# Fitting a minibinder to a LysR family regulator

A tryptophan juts from one helix of the target, a LysR family transcriptional regulator from Pseudomonadota, with a tyrosine and an arginine about a turn away. The starting design, a 75-residue minibinder, sets two helices against this patch, runs a loop across the neighbouring surface and pairs one strand with a target strand.

Target sequence: MENDPRLSLRLHFDSLTFGRGKADLLQAIAEEGSISAAGRRLGMSYRRAWALVEEMNRHFRAPLVESARGGAGGGGAGLTDLGRAVLGEYRALESLVRGAPQLAALRDMLARK

Starting design: MSIDLGDGTRIEISFGDEPDDDWENVDEENFSPLERFFSRLFGRVAKIIPDEELRGDIDDAMYDLYSEIKRELNQ

Structure prediction before any mutation:
Amino acid sequence: MENDPRLSLRLHFDSLTFGRGKADLLQAIAEEGSISAAGRRLGMSYRRAWALVEEMNRHFRAPLVESARGGAGGGGAGLTDLGRAVLGEYRALESLVRGAPQLAALRDMLARK
Amino acid sequence: MSIDLGDGTRIEISFGDEPDDDWENVDEENFSPLERFFSRLFGRVAKIIPDEELRGDIDDAMYDLYSEIKRELNQ
């Protein structure tokens, strides 16, 4: 079904670029429950992960990531309703592009070498 | 492949094994004073505390504090 699992879909909204990297970060935060653990999973420093979160929170109409107050260790984090929606829409668009028969047809028309 | 929608939105599609570079530099020039302070603080913690697990616990706790302060300052 999937032709190439390494699809890179980047959306450029004025000064915000949103692609697989940011989507993976949101996903990791949702699954790990903290920015620290998410960053470690993705091989990036905490400062970078935090700065990416702040960039996203600034560019959307509401924060995508929020502190999960009272969590164990005092540093929990999770997605807001908007954060889950943004991630969901991006993954849906990614899936739509990955499955497009037009893309497969164009790839078949490329020179073999 | 890049598609310009004409309203400041551009869509870029590629296939490859390179990591997505949307992890590029955040423009720190637009950081608020609070964001600039915490950016420096996270950087210092990374230099002072080599233990990855302890550093992670401290970073997570600092994020909780940062979030509380930001909320009280109406940011």

Every structure and binding outcome here is a model's prediction, and none comes from an experiment. Substitutions are always made in the binder, and each mutant is compared with the parent sequence, the best design up to that point.

## Aspartate in place of Glu12

The binder's Glu12 forms a salt bridge with target Arg10 and a hydrogen bond with target His12. Does a shorter acid make a difference?

Predicted affinity hardly moves, so the parent sequence stays. Asp12 loses the salt bridge but keeps both the hydrogen bond and the backbone pairing, which may matter more.

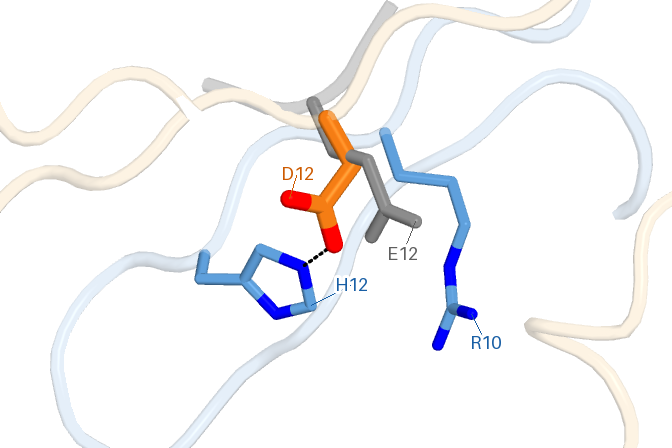
Aspartate in place of Glu12 beside target Arg10 and His12, with the old side chain gray, the new one orange and target residues blue. These views use one predicted model apiece and draw its polar contacts as dashes; the discussion ignores those that don't recur across predictions.

## Glutamate in place of Asp22, phenylalanine in place of Glu28

Binder Asp22 hydrogen-bonds to the target backbone at Gly19, Gly21 and Lys22, while binder Glu28 pairs with target Arg47. What follows when both change?

The mutant ties in silico. Glu22 keeps those bonds, and Phe28 rests against target Arg47 and Ala51, perhaps offsetting the lost salt bridge.

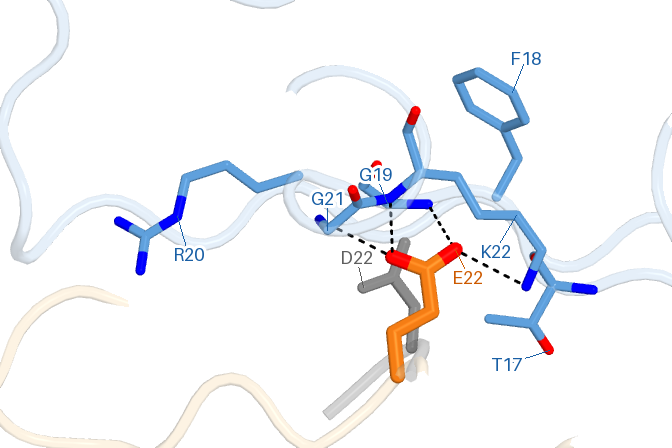
Glutamate in place of Asp22, beside target Thr17 through Lys22.

## Aspartate in place of Glu52, arginine in place of Asp60

On the binder's second helix, Glu52 touches target Arg40, and Asp60 hydrogen-bonds to target Ser34 and Ser36. What if one acid shortens and the other turns basic?

Predicted affinity falls, and the model cannot place the binder reliably. Arginine probably cannot stand in for a small hydrogen-bond acceptor, though either substitution could be responsible.

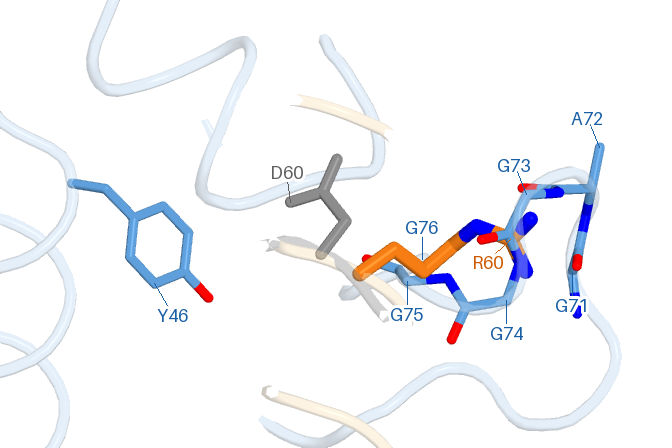
Arginine in place of Asp60, overlaid on the parent's pose near target Tyr46 and Gly71 through Gly76.

## Glutamate in place of Trp23, alanine in place of Ser39

Binder Trp23 lies against target Gly21, Met44 and Leu52, and binder Ser39 hydrogen-bonds to target Arg47. How much do these side chains matter?

The predicted effect is neutral. Glu23 still reaches target Leu52 and gains a bond to target Gly19, while Ala39 bonds to Arg47 through its backbone. These contacts may compensate.

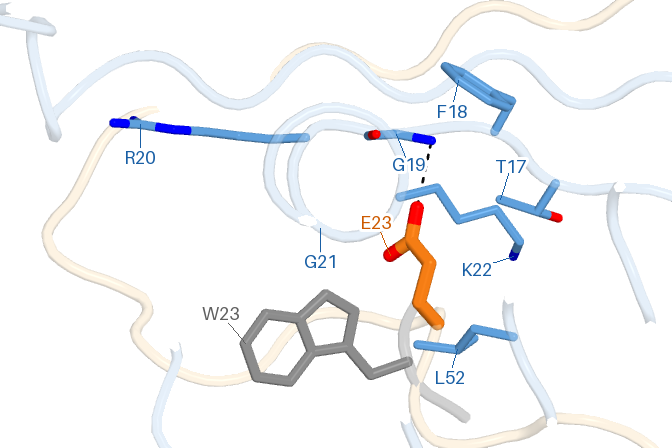
Glutamate in place of Trp23, near target Gly19, Lys22 and Leu52.

## Serine in place of Arg10, methionine in place of Glu12, glutamine in place of Tyr63

The binder's Arg10 and Glu12 pair with the target strand, and its Tyr63 nestles among target Ile35, Trp50 and Ser67. How does changing both regions play out?

The mutant is less likely to bind, by the model, and its position is uncertain. Lost aromatic packing is one plausible cause, and a weakened strand is another.

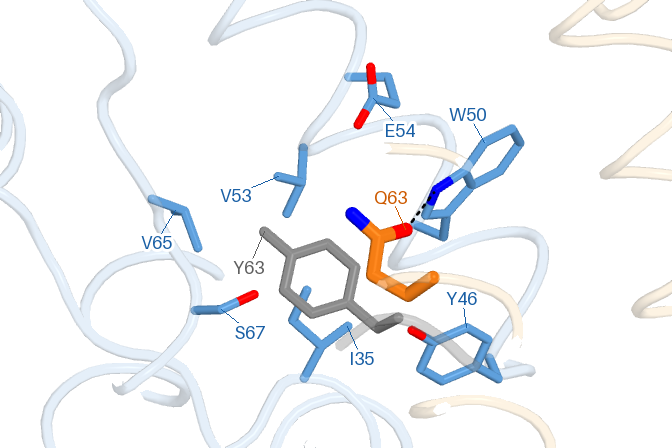
Glutamine in place of Tyr63, among target Ile35, Trp50 and Ser67.

## Leucine in place of Phe15, valine in place of Phe42

Binder Phe15 touches target Leu7 and Leu103, while binder Phe42 meets target Tyr46, Arg47 and Trp50. What do smaller nonpolar side chains do here?

Predicted binding stays level. Leu15 keeps only Leu7, and Val42 loses Trp50. Binder Phe38 now reaches target Tyr46, possibly making up some of the packing.

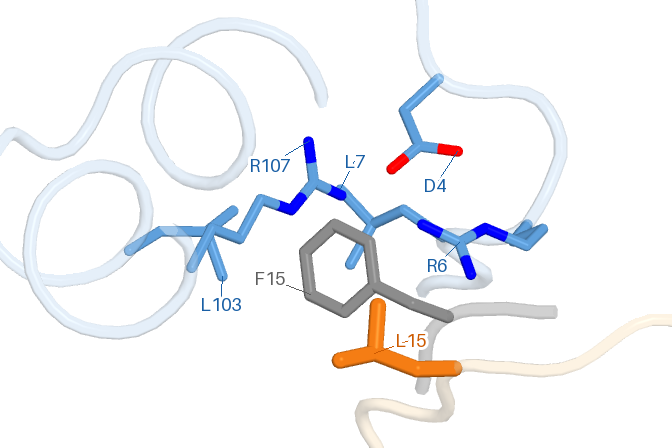
Leucine in place of Phe15, near target Leu7 and Leu103.

## Aspartate in place of Glu35, arginine in place of Phe42

The binder's Glu35 and Phe42 both touch target Trp50, and Glu35 also pairs with target Arg58. How do a shorter acid and a new positive charge fare?

They are expected to hurt, and no dependable binding arrangement emerges. Arg42 might be repelled by target Arg47, but this mutant does not separate the two substitutions.

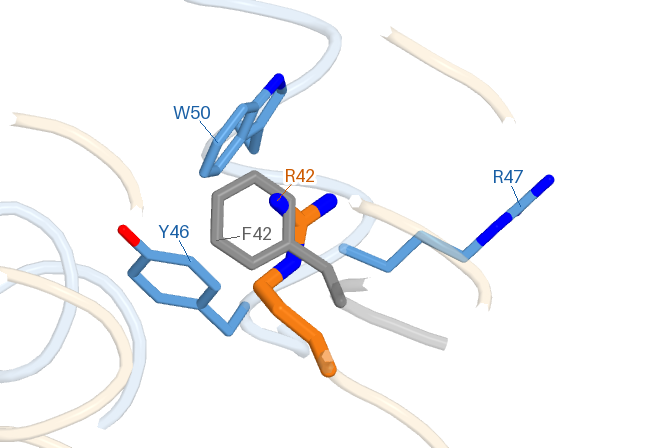
Arginine in place of Phe42, beside target Tyr46, Arg47 and Trp50.

## Glutamate in place of Asp17, histidine in place of Trp23, isoleucine in place of Phe38

In the binder, Asp17 grazes target Arg6, Trp23 covers target Met44 and Leu52, and Phe38 leans on target Trp50. What comes of a longer acid and two smaller side chains?

This mutant underperforms in silico, with no trustworthy contacts to explain why. Trp23 has already been replaced without a net cost, so losing its ring may not be the cause.

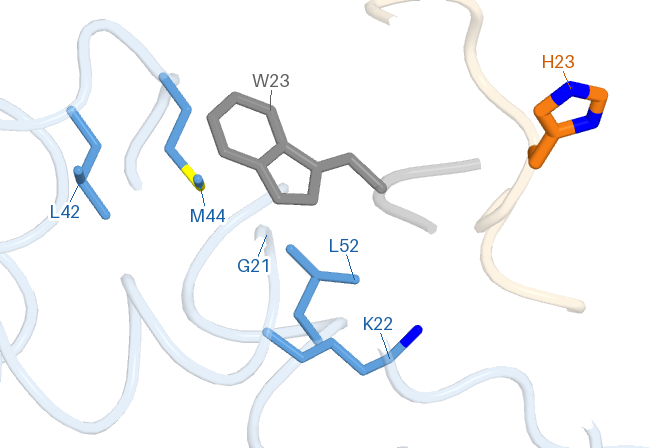
Histidine in place of Trp23, overlaid on the parent's pose near target Met44 and Leu52.

## Phenylalanine in place of Glu35, threonine in place of Gly56, tyrosine in place of Asp60

Binder Glu35 touches target Trp50, binder Gly56 skims target Ser36 and Arg40, and binder Asp60 bonds to target Ser34 and Ser36. What does added bulk bring?

The predicted effect is negative, and the binder's placement is unresolved. Crowding or lost hydrogen bonds near the target serines could explain it.

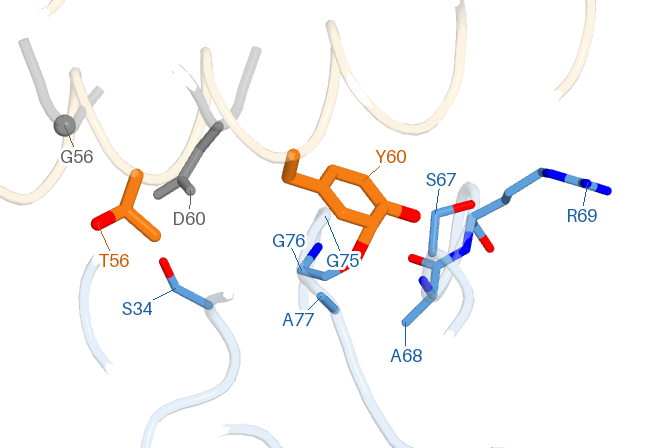
Tyrosine in place of Asp60 and threonine in place of Gly56, near target Ser34, Ser67 and Gly75.

## Arginine in place of Ser39, glutamine in place of Phe42

The binder's Ser39 and Phe42 both contact target Arg47 and Trp50. Do long polar side chains suit this patch?

Predicted affinity drops. Gln42 gains a hydrogen bond to target Tyr46, but Arg39 puts a positive charge beside target Arg47, and binder positions 31 and 39 both leave Trp50. Repulsion and lost packing probably outweigh the gain.

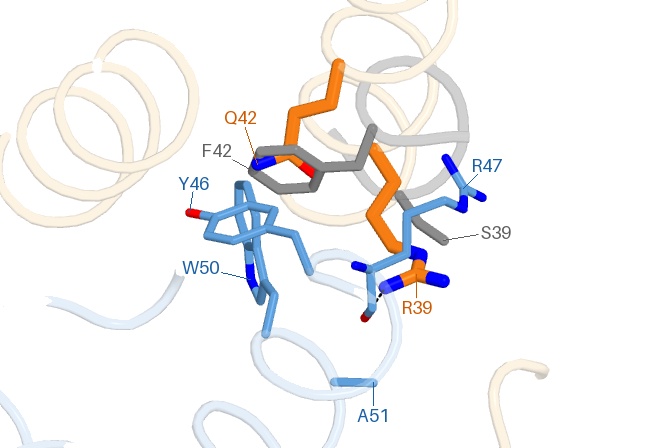
Arginine in place of Ser39 and glutamine in place of Phe42, against target Tyr46, Arg47 and Trp50.

## Histidine in place of Phe42, methionine in place of Tyr66

Both original binder rings touch target Trp50, and Tyr66 hydrogen-bonds to target Glu54. Can histidine and methionine take over?

By the model, binding becomes less likely, and the complex is poorly defined. Histidine is more polar than phenylalanine and methionine lacks a hydroxyl, so either could contribute.

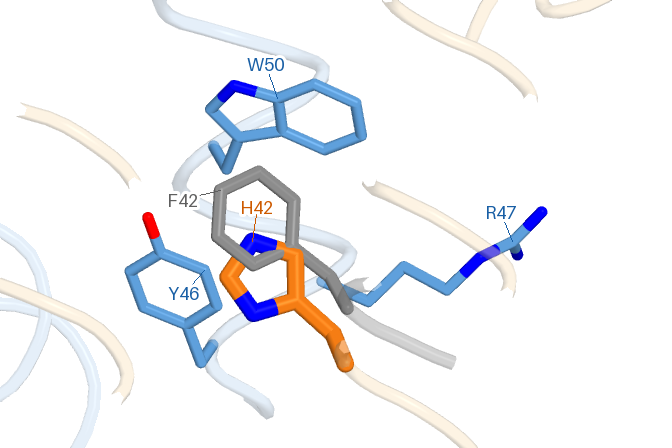
Histidine in place of Phe42, beside target Tyr46, Arg47 and Trp50.

## Glutamate in place of Ala46, leucine in place of Asp59

Binder Ala46 has no lasting target contact, while binder Asp59 lies against target Tyr46. What happens when one position gains an acid and the other loses one?

Predicted affinity rises, and this mutant becomes the parent sequence. Glu46 hydrogen-bonds to the backbone of target Tyr46 and Arg47, at the start of a helix, where free amide groups tend to welcome an acid. Leu59 offers Tyr46 a nonpolar surface. Either or both may drive the gain.

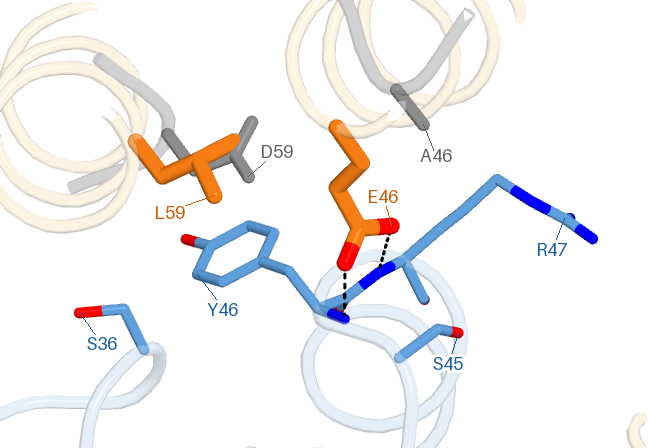
Glutamate in place of Ala46 and leucine in place of Asp59, around target Ser45, Tyr46 and Arg47.

## Glutamate in place of Asp27, isoleucine in place of Glu68

Binder Asp27 just brushes target Arg58, and binder Glu68 has no regular target partner. Do changes at the rim register?

The predicted effect is negligible. Glu27 holds no contact and Ile68 only grazes target Arg69, probably too little to matter.

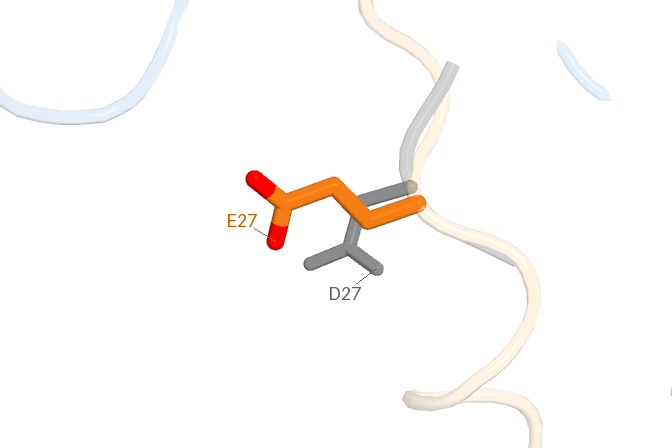
Glutamate in place of Asp27, with no target residue near enough to show.

## Valine in place of Asp64

Binder Asp64 hydrogen-bonds to target Ser67. What is the effect of a side chain that cannot?

It is expected to help, and valine joins the parent sequence. Val64 sits against target Gly75, suggesting that this glycine-rich stretch prefers a compact nonpolar neighbour to a charge that must shed water.

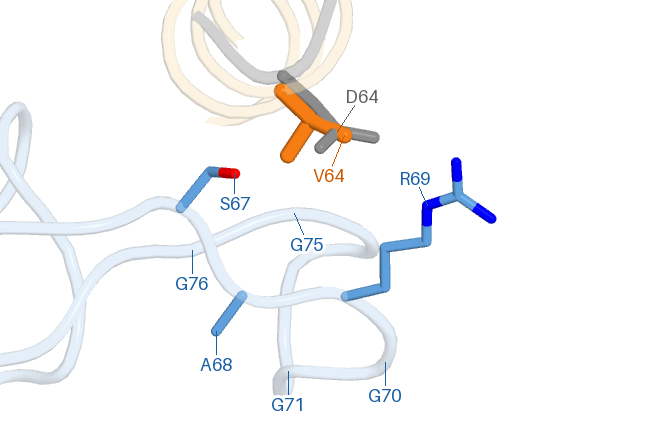
Valine in place of Asp64, near target Ser67 and Gly75.

## Aspartate in place of Asn25

Binder Asn25 sits in the loop without a consistent target contact. Does a negative charge alter anything?

Predicted affinity is about the same, and the substitution is set aside. Asp25 merely skims target Glu55, apparently too lightly to count.

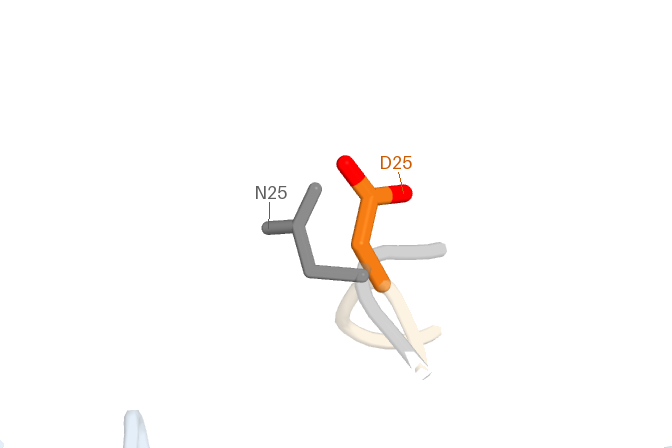
Aspartate in place of Asn25, with no target residue close enough to draw.

## Arginine in place of Phe42

Binder Phe42 now rests on target Tyr46 and Trp50. What does arginine do here on its own?

Predicted affinity falls steeply. Arg42 still touches both rings but lies near the positive target Arg47, and the binder's Phe31, Glu35 and Ser39 all lose contact with Trp50. Repulsion seems to unsettle the whole patch.

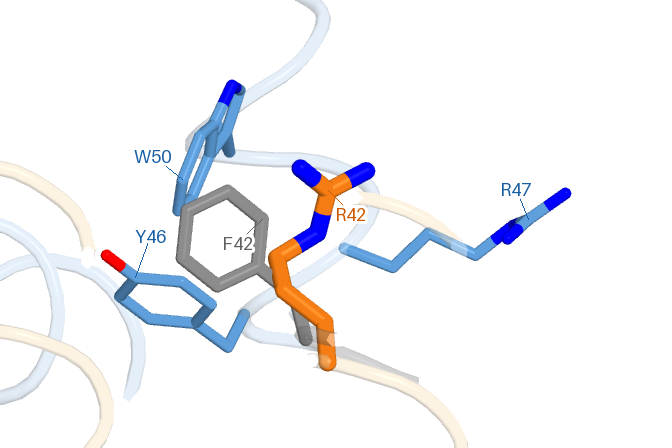
Arginine in place of Phe42, facing target Tyr46, Arg47 and Trp50.

## Leucine in place of Trp23, aspartate in place of Asn25, glutamine in place of Glu35

In the binder, Trp23 covers target Gly21, Met44 and Leu52, Asn25 remains free, and Glu35 touches target Trp50 close to the acidic target Glu54. How does this trio fare?

The mutant outperforms in silico, and all three substitutions carry forward. Leu23 contacts target Gly21, Lys22 and Leu52, Asp25 finds no firm partner, and Gln35 hydrogen-bonds to Glu54. Turning repulsion into a bond is a plausible reason, though it is not tested alone.

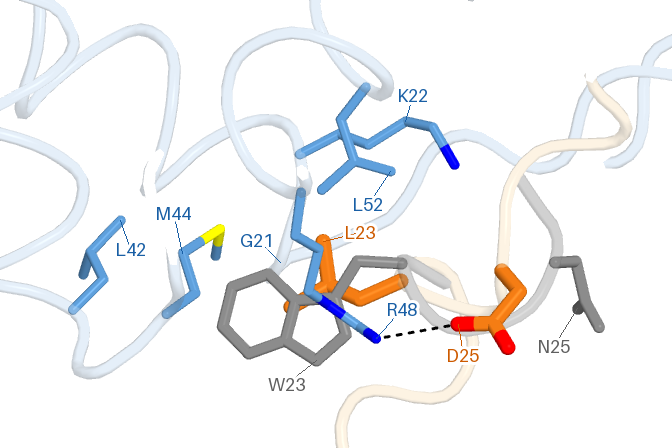
Leucine in place of Trp23 and aspartate in place of Asn25, with target Gly21, Lys22, Met44 and Leu52.

## Asparagine in place of Ala61, histidine in place of Lys70

Binder Ala61 scarcely reaches target Gly75, while binder Lys70 forms a salt bridge with target Glu54. Which way does the balance tip?

It tips neither way, by the model. Asn61 bonds to the Gly75 backbone and His70 lets go of Glu54, so gain and loss may cancel.

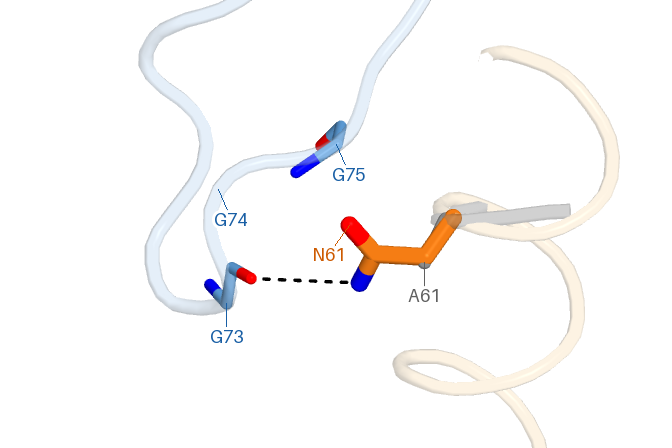
Asparagine in place of Ala61, beside target Gly73, Gly74 and Gly75.

## Serine in place of Asp21, tryptophan in place of Phe31

Binder Asp21 forms a salt bridge with target Arg10, and binder Phe31 touches target Trp50, Ala51 and Glu54. What comes of one less charge and a larger ring?

The predicted effect is positive, and both substitutions are kept. Ser21 hydrogen-bonds to Arg10, Trp31 spans target Arg47, Trp50 and Ala51, and binder Asp25 now engages target Thr17 and Lys22. The broader ring, a resettled loop or both may be responsible.

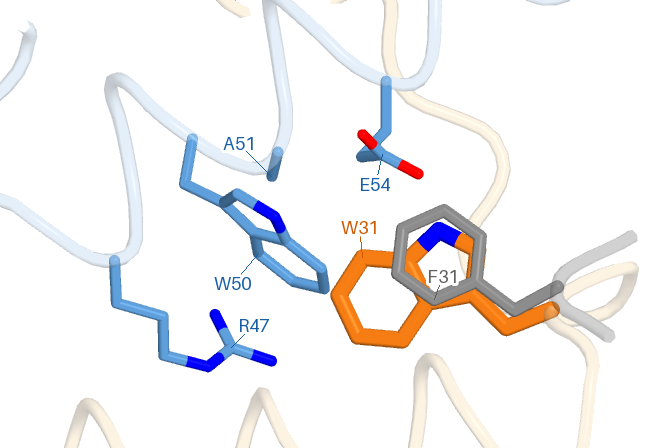
Tryptophan in place of Phe31, near target Arg47, Trp50, Ala51 and Glu54.

## The final design and what the target favors

That last mutant is the best overall and is far more likely to bind than the starting design, by the model. It carries Ser21, Leu23, Asp25, Trp31, Gln35, Glu46, Leu59 and Val64.

Final sequence: MSIDLGDGTRIEISFGDEPDSDLEDVDEENWSPLQRFFSRLFGRVEKIIPDEELRGDILDAMYVLYSEIKRELNQ

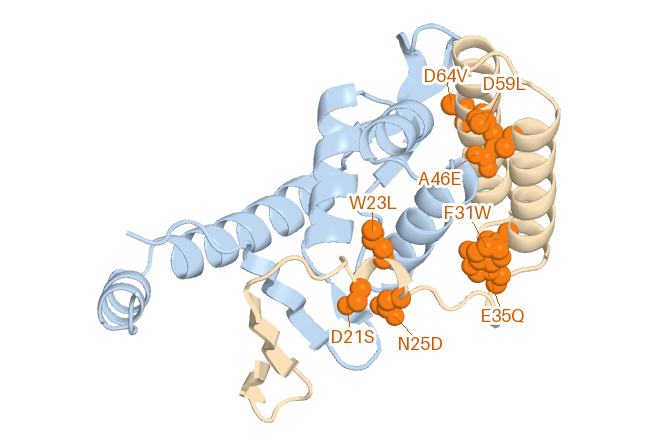
The final complex, with the target pale blue, the binder pale orange and side chains that differ from the start as orange spheres.

The predictions favor a binder that encloses target Trp50 and Tyr46. Here the binder's Trp31, Gln35, Ser39, Phe42, Tyr63 and Tyr66 surround the tryptophan, and its Phe42, Glu46 and Leu59 meet the tyrosine. Binder position 42 appears to need a nonpolar side chain: valine is tolerated, arginine alone is very costly, and mutants containing glutamine or histidine there also underperform.

Around this core, the predictions favor acids that accept hydrogen bonds from the target backbone, at binder positions 22, 46 and 60. They also favor a small nonpolar residue at position 64 and, on evidence from combined substitutions, a neutral amide at 35 facing target Glu54. Binder residues 8 to 16 pair with the target strand through their backbone and tolerate conservative changes at 12 and 15.

The model's results argue against positive charge near target Arg47. Less certainly, since these changes never come alone, they also argue against bulky replacements for binder Asp60 and against removing the binder's tyrosine rings at 63 and 66.